The target, a helix-turn-helix domain-containing protein from Catenibacterium: MLTIKQIRVGADLTLKSASELCGCSIPTFQKWEEEPRKMELGAFSNLVDYYNKKNPTRQILYTDVEF

The starting binder, a nanobody: QVQLQESGGGLVQAGGSLRLSCAASGSIFSSRNYGWYRQAPGKQRELLASISRVGNTYYADSVKDRFTISRDNAKNTVYLQINSLKPEDTAVYYCNSARPGLRDEGDDYWGQGTQVTVSS

Folding the sequences together gives this model.
Amino acid sequence: MLTIKQIRVGADLTLKSASELCGCSIPTFQKWEEEPRKMELGAFSNLVDYYNKKNPTRQILYTDVEF
Amino acid sequence: QVQLQESGGGLVQAGGSLRLSCAASGSIFSSRNYGWYRQAPGKQRELLASISRVGNTYYADSVKDRFTISRDNAKNTVYLQINSLKPEDTAVYYCNSARPGLRDEGDDYWGQGTQVTVSS
Repeated sequence: MLTIKQIRVGADLTLKSASELCGCSIPTFQKWEEEPRKMELGAFSNLVDYYNKKNPTRQILYTDVEF
Repeated sequence: QVQLQESGGGLVQAGGSLRLSCAASGSIFSSRNYGWYRQAPGKQRELLASISRVGNTYYADSVKDRFTISRDNAKNTVYLQINSLKPEDTAVYYCNSARPGLRDEGDDYWGQGTQVTVSS
């Protein structure tokens, strides 16, 4: 099972670039890493899609993520 | 544990086609992602195509109009159809099995490769 932070780091995103990708503030993204169940579904979708483009041989599903 | 066996390589004229197969042994076939790589003499191994557990595909730009990856979960087999072959496609072709999400290459499995040789 993967955490939100592992997905961000695995996609080579800083907190700043992840927050820009997901349309939120840096503190909001940090909160989502600590409390994944609070992450907006659209933001989560953007993060996973970006990860899979960066890691085409290791693509993940929503069900691989621990909330 | 997964063991991979490639087949279907050979000598082919430029413009020809081959279908490569990668037979996977083990009960975890459906839980893994698969990819095809190639390595020509004196060059680094390059990723050509990959396919996820749910059939999402990726292709390197150099091959995306000519190569097609597919998987048959009932036969535990991954295929690479390679069309319009050029002499520059000459290489050993390798199948790879990867765990989703992690970059730890210790969890990857590789076949021994199948030679593809394209004559002009």

The site centred on a target loop running from Pro56 to Leu61, flanked by helices bearing Tyr51 and Asp64. Residues are numbered sequentially along each chain, not by an antibody scheme. Nothing here was measured; every structure and outcome is a computed prediction.

In the starting model, the binder's Asn33 (CDR1) and Ser50 (CDR2) hydrogen-bonded to the backbone of this loop, while its Tyr58, Leu47 and Val54 rested on target Pro56, Thr57 and Leu61, respectively. CDR3 gathered around target Arg58. Salt bridges joined binder Arg53, Arg103 and Asp108 to target Asp64, Asp12 and Arg58, in that order. Each trial mutated the best design so far, the incumbent, and was compared with it.

Once Y58I+E105S was made in trial 1, the predicted interaction stayed about as strong as before. In CDR2, Tyr58 had lain against target Pro56, and the branched isoleucine reached target Asn52 and Gln59 as well. Binder position 105, in CDR3, only grazed target Arg58 with either side chain. Packing shifted elsewhere, and binder Arg99 lost a backbone hydrogen bond to target Arg58, so gains and losses may have cancelled. The pair was not kept.

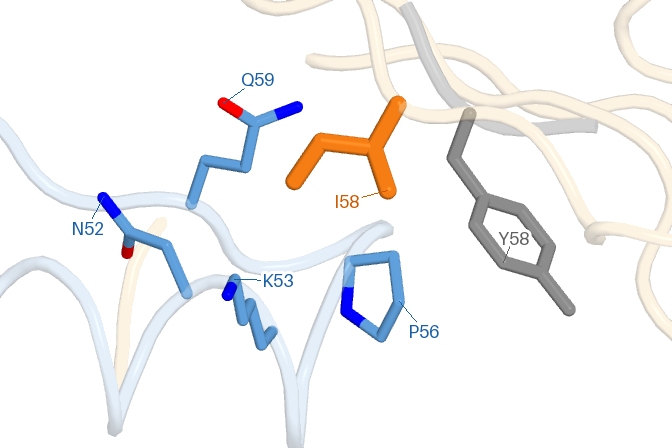
Y58I beside target Asn52, Lys53, Pro56 and Gln59, with the old side chain gray, the new one orange and target residues blue. Each close-up shows one of several predicted models, with close polar atoms joined by dashes; some don't hold up in repeat predictions, and the text doesn't count them.

Scoring N96A in trial 2 suggested essentially unchanged predicted binding. Neither the amide nor the methyl group at this CDR3 position held a lasting contact with the target. Nearby, binder Ala98 settled against target Arg58, while the backbones of binder Arg99 and Leu102 lost their hydrogen bonds to it. The starting design remained the incumbent.

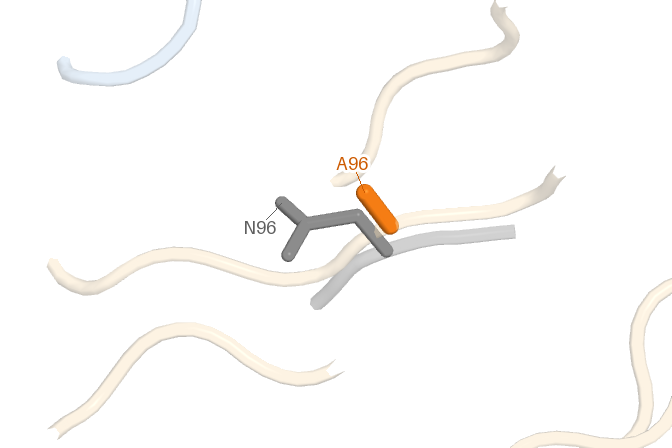
N96A, with no target residue near enough to be drawn.

The predicted effect of G101I, in trial 3, was weaker binding. The backbone of this CDR3 glycine had hydrogen-bonded to target Tyr51 and to the backbone of target Arg58. The variant could not be placed reliably and was dropped. Backbone pairing brings two chains very close, and a bulky side chain plausibly obstructed that approach.

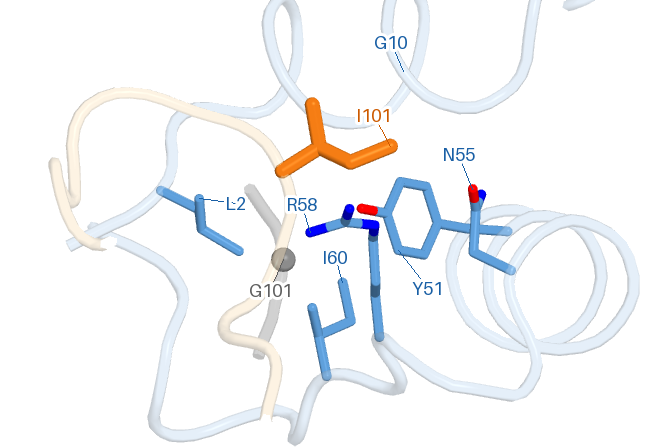
G101I among target residues including Leu2, Tyr51, Arg58 and Ile60.

For trial 4, the best guess from the computed models was that A98E+P100D weakened binding. In CDR3, Ala98 had brushed target Thr57 and Arg58, and Pro100 had lightly touched target Arg58 through Ile60, and Asp64. No dependable model of the variant complex emerged. Acids near an arginine may look attractive, but crowding, repulsion from target Asp64 or loss of proline's rigidity could each have outweighed that benefit. Both mutations were discarded.

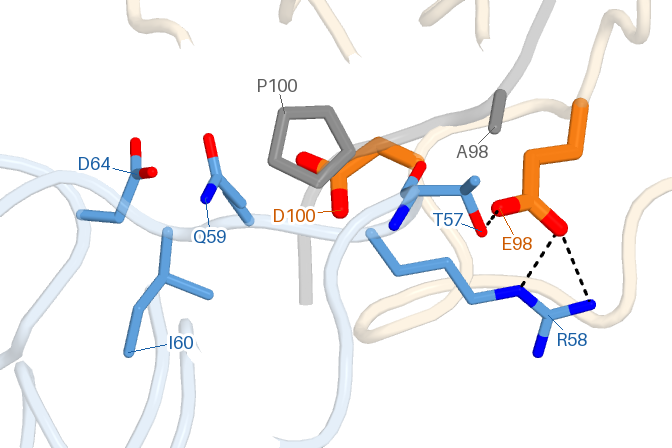
A98E+P100D with target Thr57, Arg58, Gln59, Ile60 and Asp64.

With L102V in place in trial 5, the modelled interaction was roughly that of the incumbent, which stayed. The shorter CDR3 side chain gave up leucine's contact with target Leu2, while its backbone still hydrogen-bonded to target Arg58. This suggested that the hydrophobic contact with Leu2 contributed little.

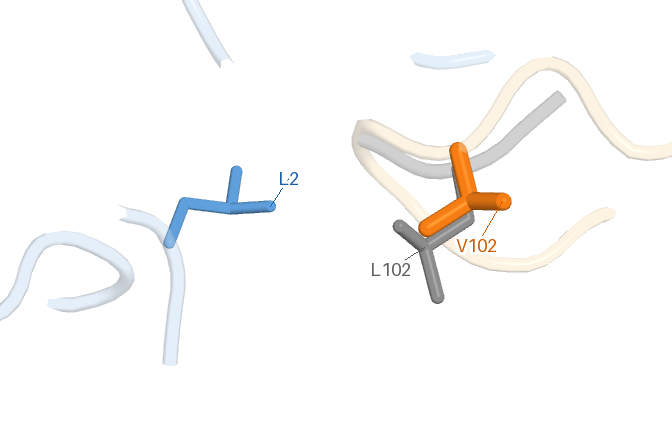
L102V beside target Leu2.

Evaluating S52G+Y58I in trial 6 suggested better predicted binding, and this CDR2 pair was carried forward. Binder position 52 only skimmed target Gln59 before and after, while Ile58 again extended the tyrosine's contact with target Pro56 to Asn52 and Gln59. Binder Ser50 gained a hydrogen bond to target Gln59 and packing against Pro56, binder Leu47 moved from target Thr57 to Pro56, and binder Arg53 left target Leu61. Glycine may have let CDR2 settle closer around Gln59, but neither mutation was tried alone, so the credit belongs to the pair.

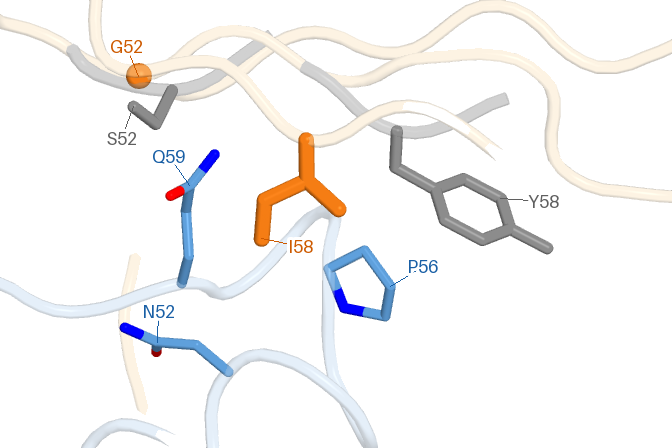
S52G+Y58I with target Asn52, Pro56 and Gln59.

The expected effect of L102S, in trial 7, was stronger binding. In the incumbent, this leucine lay against target Leu2 and Gln6. Serine surrendered both contacts but kept the backbone hydrogen bond to target Arg58, and binder Arg53 returned to target Leu61. As with valine, the hydrophobic contact seemed dispensable, although the contacts do not fully explain why serine brought a gain. The variant became the incumbent.

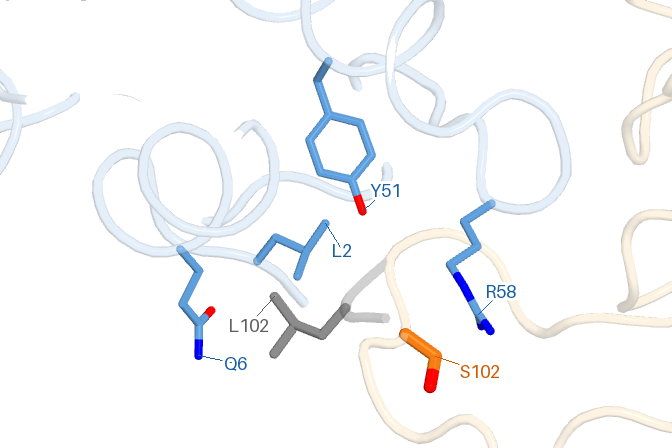
L102S with target Leu2, Gln6, Tyr51 and Arg58.

In trial 8, the prediction was that S50Y greatly weakened binding. Binder Ser50 had fitted against target Pro56 and Thr57, hydrogen-bonding to the Pro56 backbone and to Gln59. The tyrosine variant found no convincing placement and was rejected. Tyrosine also has a hydroxyl, but carries it at the far end of a ring that probably could not fit this space.

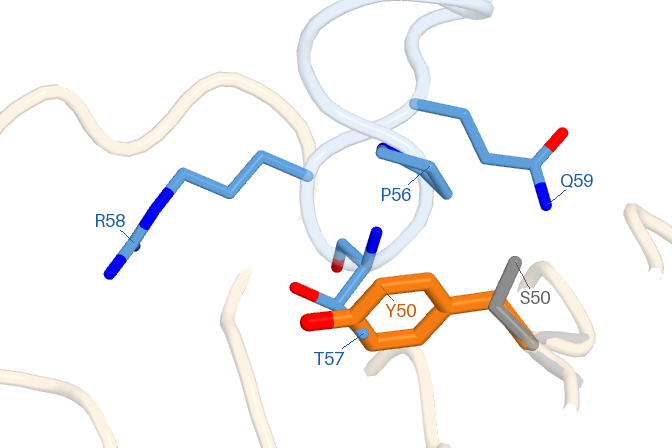
S50Y laid onto the earlier design's pose, with target Pro56, Thr57, Arg58 and Gln59.

Once A98G was made in trial 9, the computed interaction was severely undermined. Binder Ala98 by now nestled against target Thr57 and Arg58, and without its methyl group the binding geometry became uncertain. Glycine may have left a gap or made CDR3 too flexible. Alanine was retained.

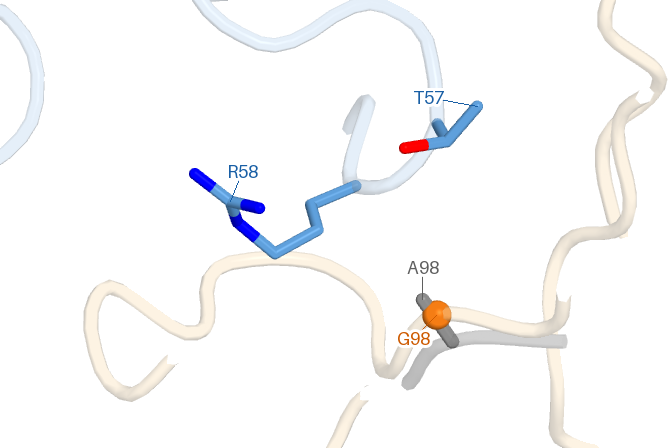
A98G beside target Thr57 and Arg58.

Scoring G52K+T57S in trial 10 suggested much poorer predicted binding. The binder's Gly52 and Thr57, both in CDR2, had made only glancing contact with target Gln59, and the variant gave no trustworthy structure to compare. A long, charged lysine could have crowded the target loop, though the loss of threonine's methyl group may also have mattered. Neither mutation was kept.

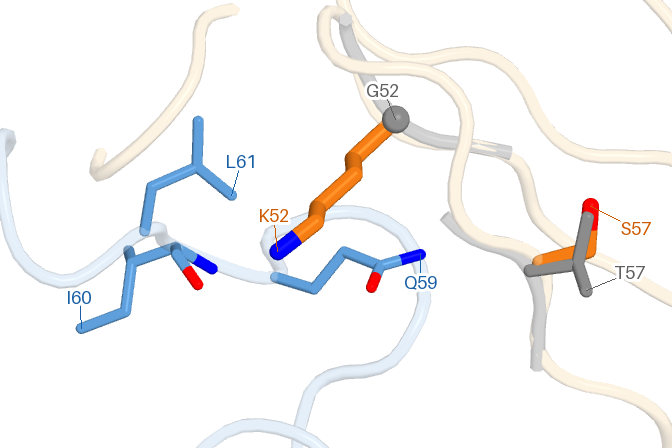
G52K+T57S superimposed on the earlier design's pose, with target Gln59, Ile60 and Leu61.

The computed effect of G101E, in trial 11, was far weaker binding. The incumbent's Gly101 still paired backbone to backbone with target Arg58, whereas the glutamate variant had no well-defined bound position. A charge complementary to the arginine apparently could not make up for adding a side chain here, and glycine stayed.

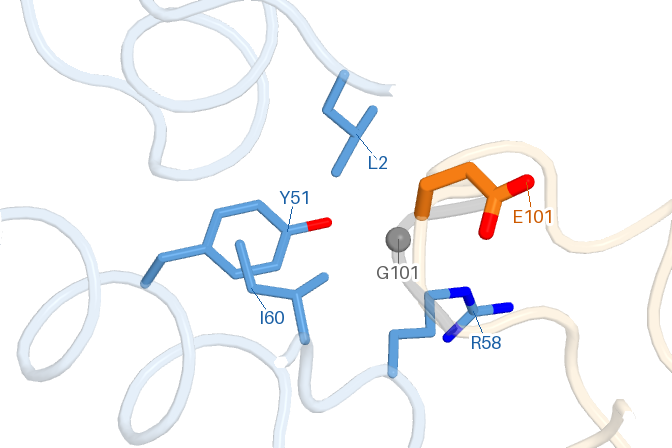
G101E with target Leu2, Tyr51, Arg58 and Ile60.

For trial 12, the prediction was that P100E+D108W weakened binding sharply. Binder Pro100 had only skirted the target, but Asp108 had formed a salt bridge with target Arg58, which tryptophan cannot do. The variant could not be modelled with confidence and was set aside. The lost charge pair is a plausible cause, but it cannot be separated from the replacement of proline.

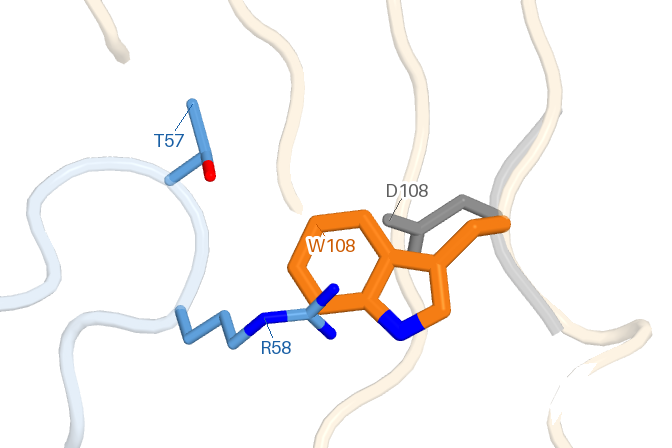
D108W laid onto the earlier design's pose, with target Thr57 and Arg58.

Once G101P was introduced in trial 13, the predicted interaction was badly undermined. Binder Gly101 had shared a backbone hydrogen bond with target Arg58, and no reliable arrangement was found with proline. Proline lacks an amide hydrogen and restricts backbone angles, but since isoleucine and glutamate also fared poorly, the pairing probably depended on glycine's small size or flexibility. The incumbent stood.

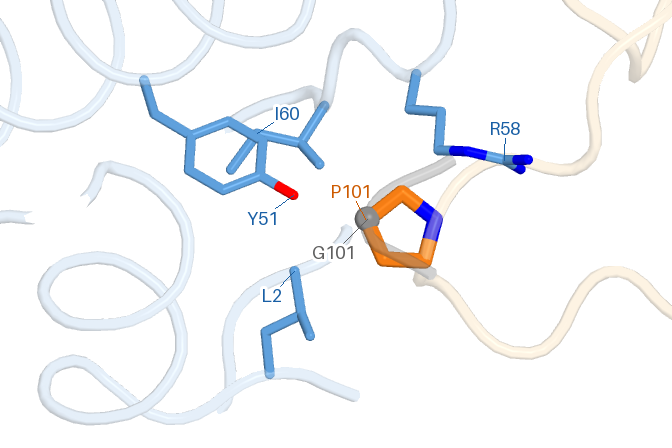
G101P with target Leu2, Tyr51, Arg58 and Ile60.

Evaluating Y34F in trial 14 suggested better modelled binding, and the mutation was adopted. This CDR1 residue had no persistent target contact with or without its hydroxyl. Its neighbour Asn33 gained packing against target Thr57, while binder Arg53 lost its contact with target Leu61. The benefit was presumably indirect, perhaps a small adjustment in how Asn33 was presented.

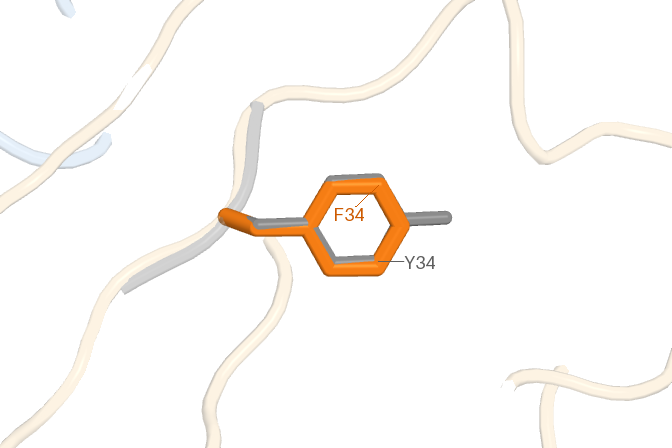
Y34F, with no target residue close enough to show.

The expected effect of I28S, in trial 15, was binding neither stronger nor weaker. Neither residue at this CDR1 position engaged the target steadily, and no contacts changed elsewhere. Even a switch from hydrophobic to polar seemed to matter little away from the interface. Ile28 was retained.

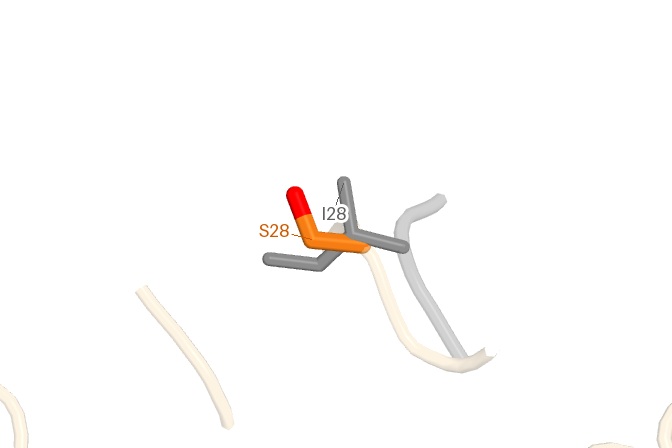
I28S, with no target residue within drawing range.

Trial 16 repeated G101P, now alongside binder Phe34, and much weaker binding was again predicted. The incumbent's backbone pairing with target Arg58 once more gave way to an unresolved complex. The change in CDR1 had evidently not relaxed the constraint on CDR3, and Gly101 remained.

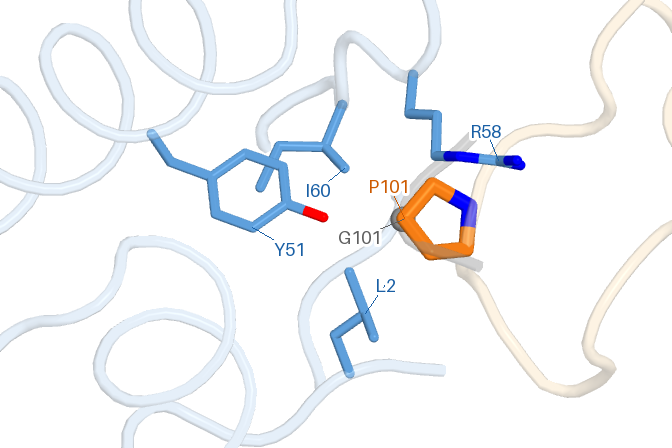
G101P beside target Leu2, Tyr51, Arg58 and Ile60.

Once I58R was made in trial 17, the modelled interaction was greatly weakened. Binder Ile58 had rested on target Asn52, Pro56 and Gln59. The arginine formed a salt bridge with target Asp49, lay along Asn52, Lys53 and Gln59, and hydrogen-bonded to Gln59, but no longer covered Pro56. Meanwhile, target Thr57 lost its packing with binder Asn33 and its hydrogen bond with binder Tyr37, and binder Asn56 lost a backbone hydrogen bond to target Gln59. The new polar contacts probably could not repay a loosened grip on the central loop, and isoleucine was kept.

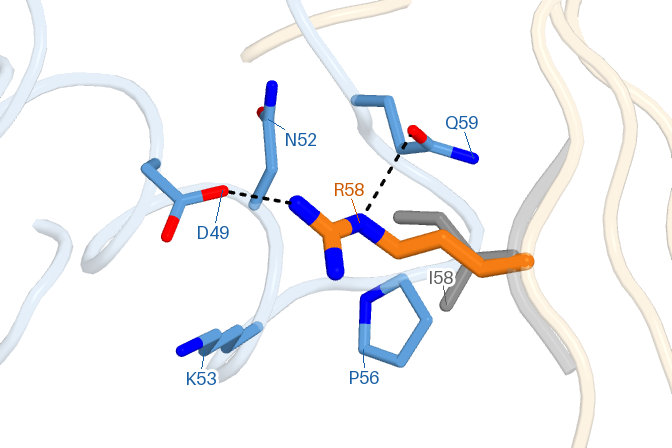
I58R with target Asp49, Asn52, Lys53, Pro56 and Gln59.

Scoring N96A+E105S in trial 18 suggested better predicted binding, and both mutations entered the incumbent. Before and after, binder position 96 only grazed target Thr57, as position 105 did target Arg58. Elsewhere, binder Ser102 gained a side-chain hydrogen bond to target Arg58, while binder Tyr37 and Ser50 lost packing against target Thr57. The smaller residues may have allowed CDR3 to settle differently. Each mutation had appeared in a neutral trial on the starting design, so the gain seemed to depend on their combination or on the mutations adopted since.

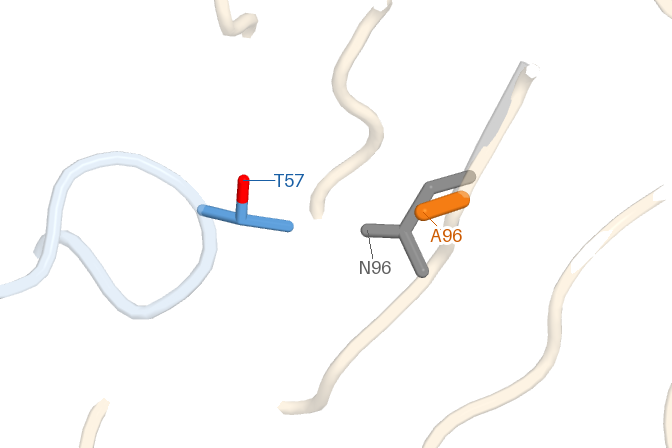
N96A beside target Thr57.

The predicted effect of N33R+S105T, in trial 19, was far weaker binding. Binder Asn33 had hydrogen-bonded to the backbone of target Thr57 and Gln59 and leaned on Thr57, whereas binder Ser105 scarcely met target Arg58. The variant had no credible docked arrangement and was dropped. A long arginine would be unlikely to reproduce the short amide's bonds, though a contribution from the threonine cannot be excluded.

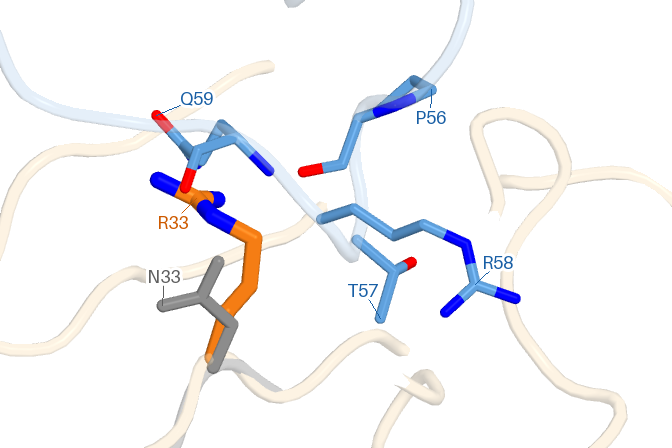
N33R overlaid on the earlier design's pose, with target Pro56, Thr57, Arg58 and Gln59.

The best design overall came from trial 18 and carried Y34F+S52G+Y58I+N96A+L102S+E105S. It was predicted to bind far better than the start, with moderate confidence in its modelled interface.

Its sequence: QVQLQESGGGLVQAGGSLRLSCAASGSIFSSRNFGWYRQAPGKQRELLASIGRVGNTIYADSVKDRFTISRDNAKNTVYLQINSLKPEDTAVYYCASARPGSRDSGDDYWGQGTQVTVSS

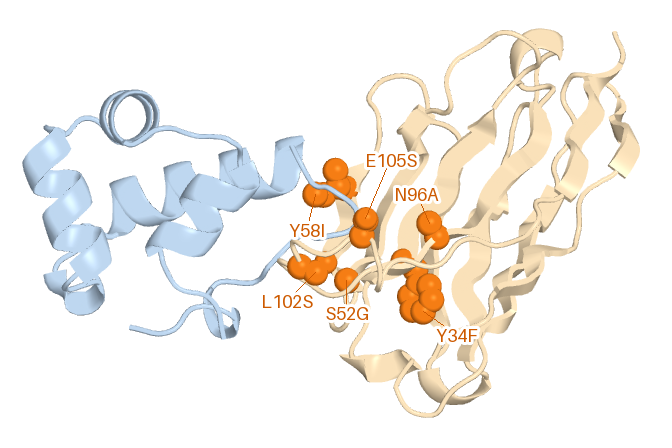
The whole final complex, with the target pale blue, the binder pale orange and the side chains that differ from the start as orange spheres.

Taken together, the predictions favored a binder that fits closely around the target's Pro56 to Leu61 loop with compact residues. The short polar side chains of binder Asn33 and Ser50 bonded to the loop's backbone, supported by hydrogen bonds from binder Tyr37 to target Thr57 and from binder Asn56 to target Gln59. Aliphatic side chains suited the loop's nonpolar parts, with binder Leu47 and Ile58 on target Pro56 and binder Val54 on target Leu61. Around target Arg58, the binder supplied a methyl group at 98, glycine at 101, a small hydroxyl side chain at 102 and an acid at 108, while its Arg53 paired with target Asp64. Behind these contacts, the models preferred phenylalanine at binder position 34 and, within the pairs tested, small residues at 52, 96 and 105.

The predictions argued against replacing binder Gly101, placing a large ring at 50, removing the methyl group at 98 or putting arginine at 58. Less certainly, because they were tried only in pairs, they also disfavored long basic side chains at 33 and 52, acids at 98 and 100, and tryptophan in place of Asp108. They favored preserving the close fit to the target loop over reaching for new contacts beyond it.